User: How does this 64-residue minibinder sit on its target, a hemerythrin domain-containing protein from Methylobacterium?

Target: MSALQSLTYNVVSSLGDGTGIPEAELHDLIARHERLAHLCDQLEACADKLPVWPNEMEAGRLREALEAYVERAAEHEDLLVTQTFGRSLQSPLAEALIHHVDLRHIDDLIHAQDLIAALGTTPTANARISAETFGYMLRCFFAASRQAMVLEELAILMLGHESLTPDGKSLLINGLCRRVA

Starting design: MSEELRQEILEALQRQYDRLEEMGELLARAAGENPEGAAARAEHIEERKRQVLALMEEVREYND

This is the structural model for those sequences.
Amino acid sequence: MSALQSLTYNVVSSLGDGTGIPEAELHDLIARHERLAHLCDQLEACADKLPVWPNEMEAGRLREALEAYVERAAEHEDLLVTQTFGRSLQSPLAEALIHHVDLRHIDDLIHAQDLIAALGTTPTANARISAETFGYMLRCFFAASRQAMVLEELAILMLGHESLTPDGKSLLINGLCRRVA
Amino acid sequence: MSEELRQEILEALQRQYDRLEEMGELLARAAGENPEGAAARAEHIEERKRQVLALMEEVREYND
Repeated sequence: MSALQSLTYNVVSSLGDGTGIPEAELHDLIARHERLAHLCDQLEACADKLPVWPNEMEAGRLREALEAYVERAAEHEDLLVTQTFGRSLQSPLAEALIHHVDLRHIDDLIHAQDLIAALGTTPTANARISAETFGYMLRCFFAASRQAMVLEELAILMLGHESLTPDGKSLLINGLCRRVA
Repeated sequence: MSEELRQEILEALQRQYDRLEEMGELLARAAGENPEGAAARAEHIEERKRQVLALMEEVREYND
């Protein structure tokens, strides 16, 4: 970050406590999304191998990644769009976007927990869901998660446009380009 | 807000709507012996679809 960019960032950060987006929170969002994108890639690879079911070691790794996702998301659930756009909650559009993002996040957590259960120890063949059903669950989750990340990044770009520095906009745009490619 | 950004958000919302339709189809296929649970989940999906459509309209009309 150049000296000019650092100065600009400091001014935006000092002004934006209630109306701006701190650069640290934006970097945290992008890091979260990169971890989730990696999880989505792992789940897609699993889905592409069906009906060959993941072995115990592969299933354990997927379960651990999903559990880490659920744990991190629970810790940051109230840090999402609500904290970023607190002063815009009085706008009907801002409230609707924030509500929708929150509901998508809750749905994604529920689906992750369903996948964790599906990857658990299977005592008998009758206790395991079919490979077809499991594949559909996997594809619904990673497709929905990828779409939610895109919408969240777009919503921050749209609603936070005046509060973002040029570097912040570039960070979001670069993230969006990676996700839609 | 630029028109390009508006269109990107509308496309993202359209993809979410399409996903909700697919989840409804999955739910219908898996309804099995739990029809009460499936009915409640189906209503939840339909409510979410209505919310997405309403949100798309608000995005179309948005001016900052």

Expert: The two-helix binder has no reliable placement on the target. Every effect described here, like every structure, rests on computer prediction rather than measurement. Each round is compared with the working design, the best one so far.

User: Evaluate Q51Y with L55F: better binder, worse binder, or equivalent?

Expert: Binder Gln51 and Leu55, on helix 2, have no assignable contacts. The prediction is a worse binder. With both aromatic swaps the placement is still uncertain, so the cause is unclear.

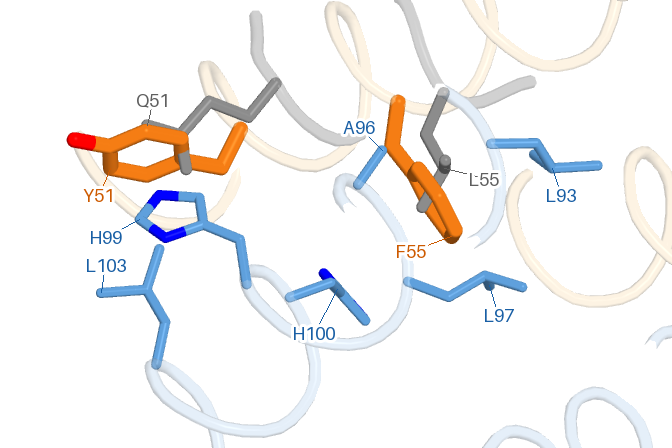
Q51Y and L55F near target Ala96, Leu97 and His100, with old side chains gray, new ones orange and target residues blue. In every panel, a dashed line is a polar contact in that particular model; the description keeps to bonds found in a majority of the models.

User: Would a variant with R15H and Q51W outcompete the working design?

Expert: Like Gln51, binder Arg15 on helix 1 has no defined partner. The variant is predicted to lose, with no dependable contacts to explain why.

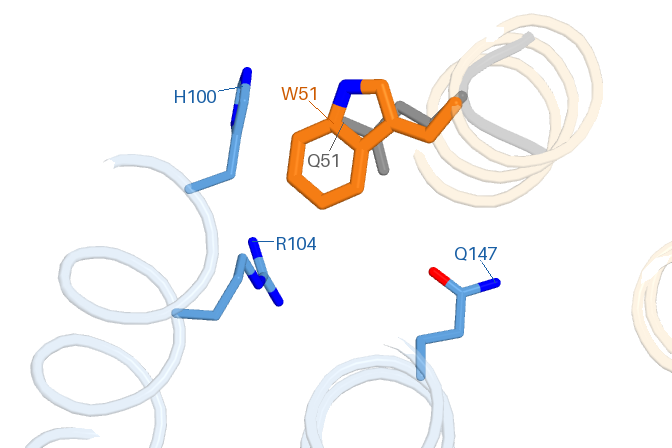
Q51W near target His100, Arg104 and Gln147, with the old binder overlaid on the new pose.

User: Suppose someone swaps in R15K and M23Q. Is that an upgrade?

Expert: Neither helix 1 residue has a clear contact beforehand. The pair is a predicted downgrade, again too uncertainly placed to interpret.

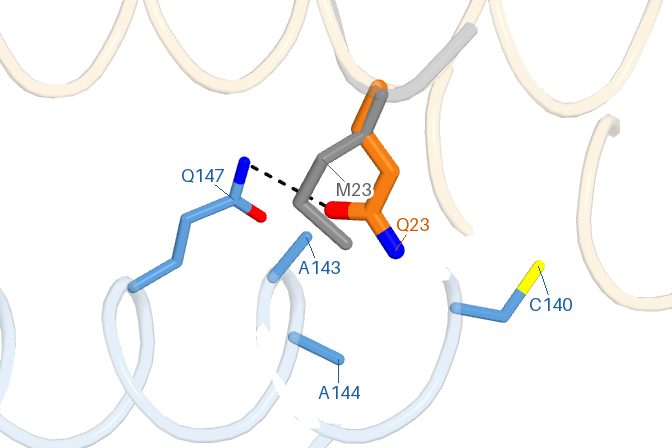
M23Q near target Cys140, Ala143 and Gln147, with the old binder overlaid on the new pose.

User: How does L55H alone change affinity?

Expert: Binder Leu55 has no settled neighbors on the target. Histidine is predicted to lower affinity and leaves the pose unresolved. The start remains the working design.

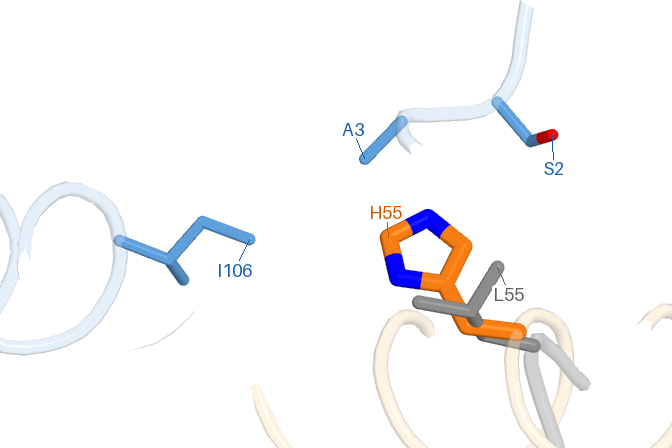
L55H near target Ser2, Ala3 and Ile106, with the old binder overlaid on the new pose.

User: Should E8A with A30I bind worse than the working design?

Expert: Binder Glu8 and Ala30 lie toward opposite ends of helix 1, without defined contacts. This variant is predicted to bind far better, and both swaps carry forward. Ala8 rests against target Ala3 and Leu154, while Ile30 meets target Glu132, Thr133 and Tyr136. Removing a charge beside leucine and adding nonpolar bulk beside tyrosine may anchor both ends, though their contributions cannot be separated.

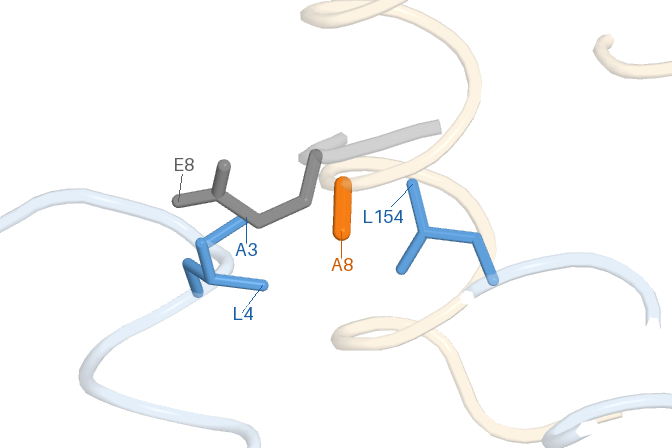
E8A beside target Ala3, Leu4 and Leu154.

User: Could L13R weaken the interaction?

Expert: Binder Leu13, on helix 1, lies against target Leu151. Arginine is predicted to weaken binding greatly. The pose becomes uncertain, plausibly because a charge fits poorly in this hydrophobic spot.

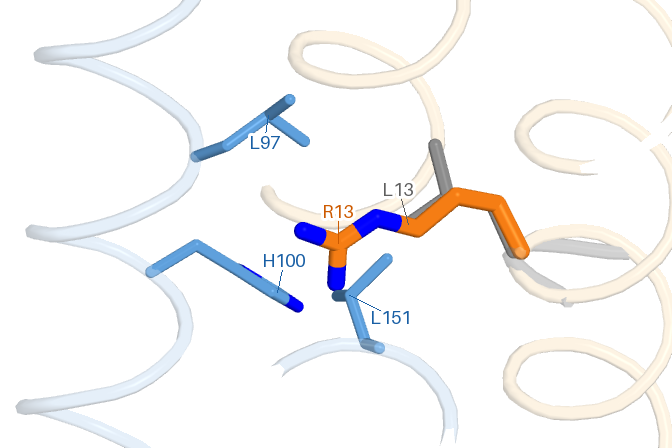
L13R overlaid on the earlier pose, near target Leu97, His100 and Leu151.

User: Evaluate L13M with I30N: better, worse, or equivalent?

Expert: Binder Leu13 touches target Leu151, and Ile30 covers target Glu132, Thr133 and Tyr136. Predicted binding is far worse, with no reliable placement left. Polar asparagine may undo the isoleucine's packing, but flexible methionine could also contribute.

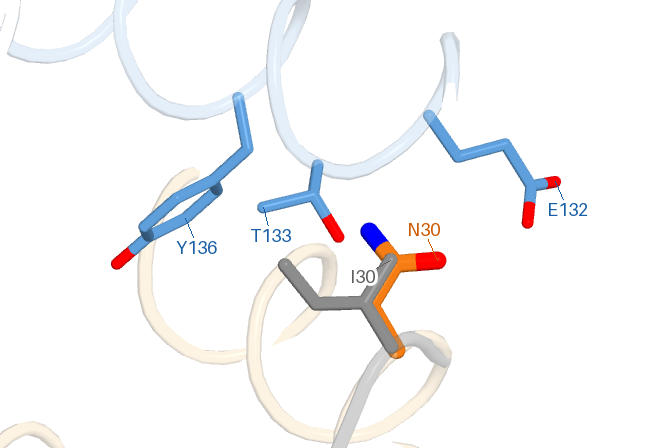
I30N overlaid on the earlier pose, near target Glu132, Thr133 and Tyr136.

User: Would the R19N variant outcompete the working design?

Expert: Binder Arg19, midway along helix 1, leans on target Ala143. The variant is predicted to win, so R19N is kept. Asn19 contacts target Gln147 instead. Elsewhere, binder Arg48 gains target Leu103, while binder Ile9 leaves target Leu97. A short, neutral amide may suit the neighboring glutamine better than a long, charged chain does.

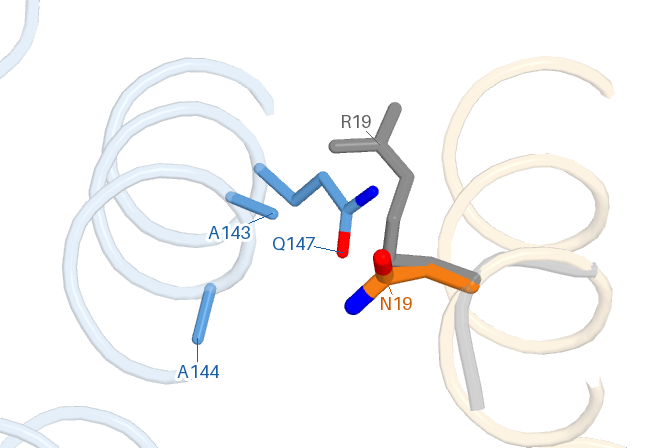
R19N beside target Ala143, Ala144 and Gln147.

User: Suppose someone swaps in A8D and L55H. Would that be an upgrade?

Expert: Binder Ala8 touches target Leu154, and Leu55 nestles among target Ala96, Leu97 and His100. The prediction is a large downgrade, and the binder loses its defined position. Both swaps put polar groups at largely nonpolar contacts, so either could be responsible.

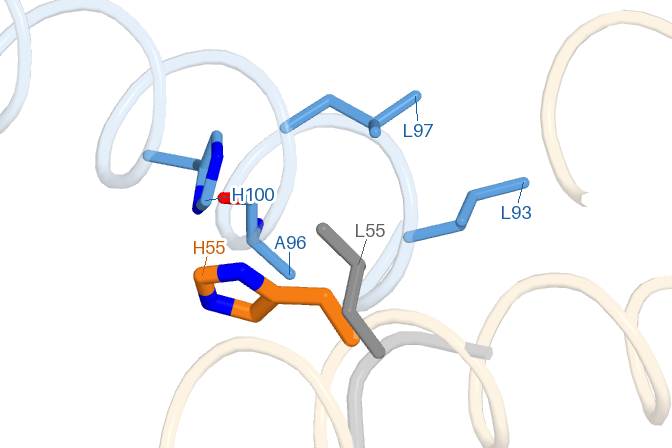
L55H near target Leu93, Ala96, Leu97 and His100.

User: How do A12T and L55D change affinity?

Expert: Binder Ala12, on helix 1, grazes target Val150 and Leu154, while Leu55 occupies the patch just described. Predicted affinity falls sharply. Thr12 presses against target Val150 and Leu151, and Asp55 hydrogen-bonds to target His100. However, binder Asn19 loses target Gln147, and binder Arg41 loses target His111 and Tyr136. The new hydrogen bond probably cannot repay the lost leucine packing, although threonine may share the blame.

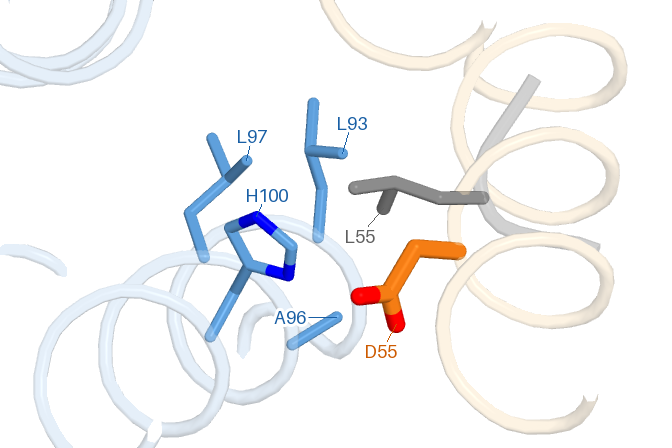
L55D near target Leu93, Ala96, Leu97 and His100.

User: Should L27R with E58D bind worse than the working design?

Expert: Binder Leu27, on helix 1, sits against target Tyr136. Glu58, on helix 2, skims target Pro92, Leu93 and Ala96. Yes, predicted binding is worse. Arg27 forms a salt bridge with target Asp114, Asp58 just reaches target Leu93, and the pose shifts. Binder Arg15 settles against target Gln147, which Asn19 trades for target Ala144 and the Cys140 backbone. Binder Leu5 and Met23 lose target Leu157 and Tyr136, respectively. The salt bridge may come at the expense of more useful hydrophobic packing.

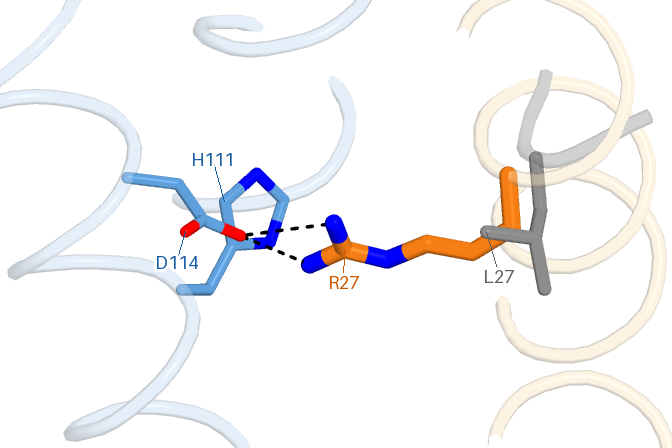
L27R near target His111 and Asp114, with the old binder overlaid on the new pose.

User: Could L13H weaken the interaction?

Expert: Binder Leu13 still adjoins target Leu151. Yes, the modelled interaction is much weaker. His13 keeps that contact, but binder Asn19 loses target Gln147. Together with the arginine result, this suggests the site needs leucine's nonpolar character or shape, beyond mere contact.

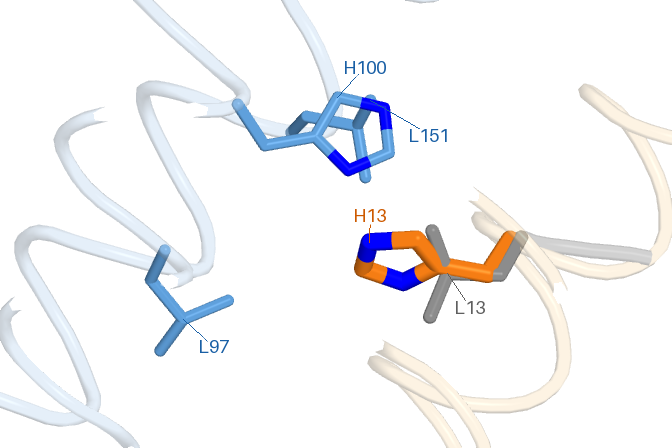
L13H beside target Leu97, His100 and Leu151.

User: Evaluate V59I: better, worse, or equivalent?

Expert: Binder Val59, late in helix 2, brushes target Leu93. The variant is predicted to be about equivalent, so valine stays. Ile59 makes fuller contact with that leucine, but extra packing here apparently adds little.

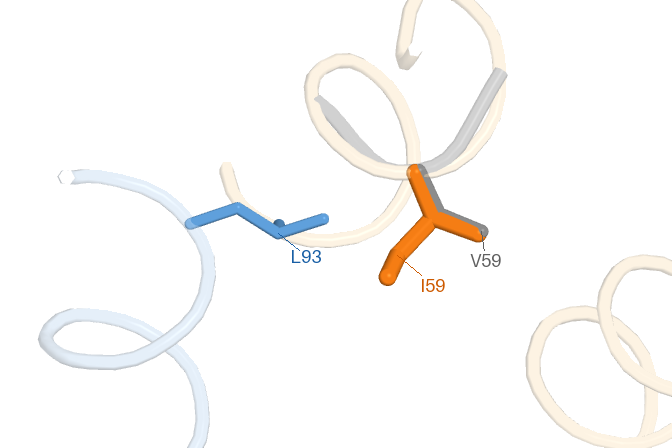
V59I beside target Leu93.

User: Would R15A with V52I outcompete the working design?

Expert: Binder Arg15 only grazes target Gln147 and Val180, and Val52, on helix 2, just reaches target His100. Yes, the variant is expected to win, and both swaps carry forward. The Ala15 backbone hydrogen-bonds to target Gln147, while Ile52 lies against target His100. Trimming arginine may let helix 1 settle, and isoleucine may fill a gap, but neither swap is assessed alone.

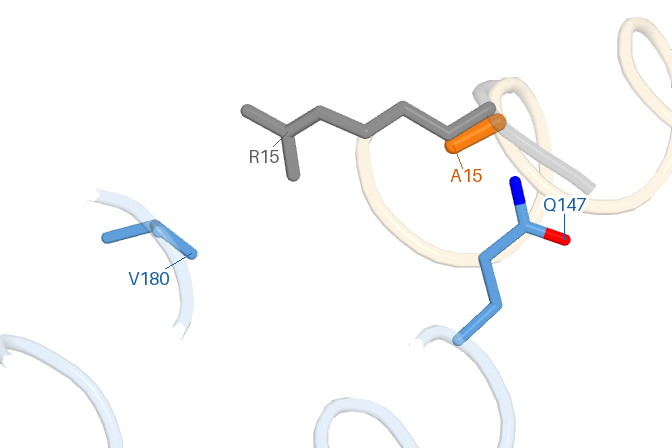
R15A beside target Gln147 and Val180.

User: Suppose someone swaps in E58A. Is that an upgrade?

Expert: Binder Glu58 has only glancing contact with target Pro92, Leu93 and Ala96. The prediction is more of a wash, so glutamate stays. Ala58 merely brushes target Leu93, suggesting that this position contributes little.

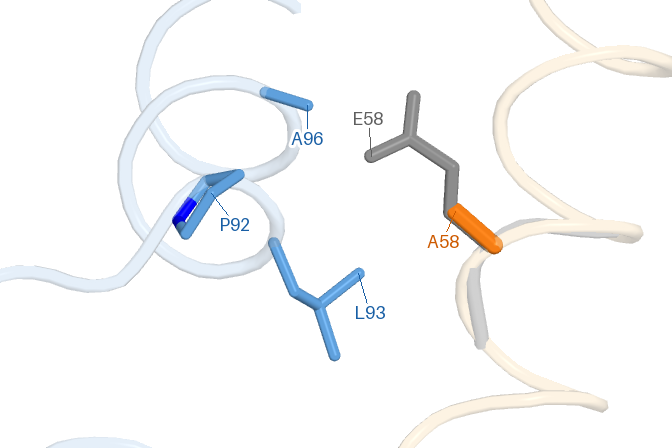
E58A near target Pro92, Leu93 and Ala96.

User: How does N19V change affinity?

Expert: Binder Asn19 rests on target Gln147. Valine lowers predicted affinity steeply. It contacts target Ala143 instead, and binder Ala15 touches target Gln147 without the backbone hydrogen bond. Binder Met23 also loses target Tyr136 and Arg139. A branched, nonpolar side chain may disturb how this stretch of helix seats.

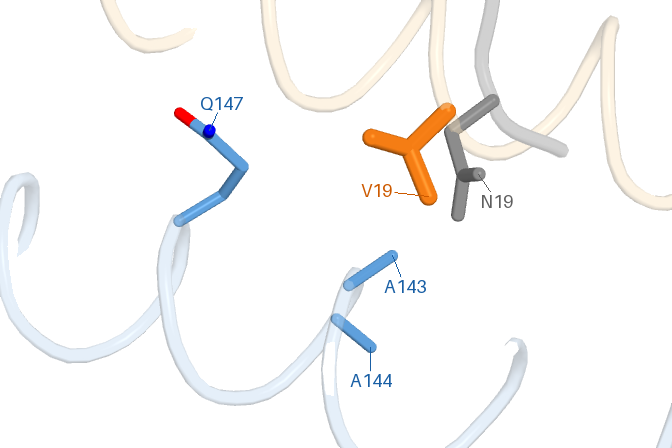
N19V beside target Ala143, Ala144 and Gln147.

User: Which design ranks best overall?

Expert: The one carrying E8A, R15A, R19N, A30I and V52I. It has a confidently modelled interface and is predicted to bind far better than the start.

Final design: MSEELRQAILEALQAQYDNLEEMGELLARIAGENPEGAAARAEHIEERKRQILALMEEVREYND

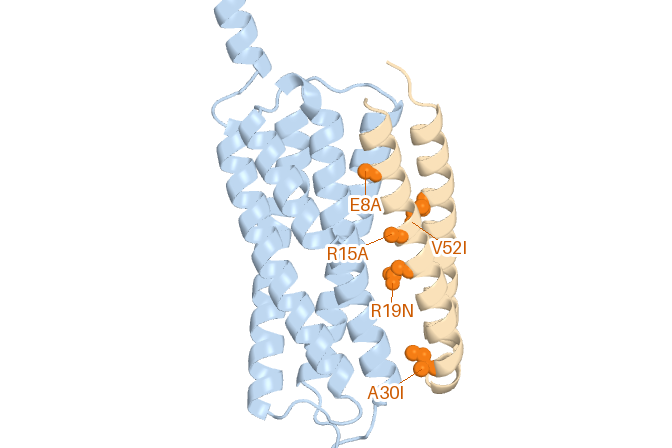
The final complex, with the target pale blue, the binder pale orange and side chains that differ from the start as orange spheres.

User: What does this target want from a binder?

Expert: The predictions favor nonpolar side chains toward both ends of binder helix 1: small Ala8 against target Leu154, Leu13 against target Leu151, and Met23, Leu26, Leu27 and Ile30 around target Tyr136. Between these patches, target Gln147 is best served by a short amide at binder position 19, alongside the backbone hydrogen bond from Ala15.

On helix 2, they favor aliphatic Ile52 and Leu55 around target His100. Binder Arg41 and Arg48 form modelled salt bridges with target Asp114 and Asp107, respectively, though no swap tests them. Binder positions 58 and 59 appear more tolerant.

The predictions argue against arginine or histidine at binder position 13, valine at 19, and histidine at 55. Paired swaps also suggest avoiding charged or polar side chains at 8, 27, 30 and 55, even where they offer a new hydrogen bond or salt bridge.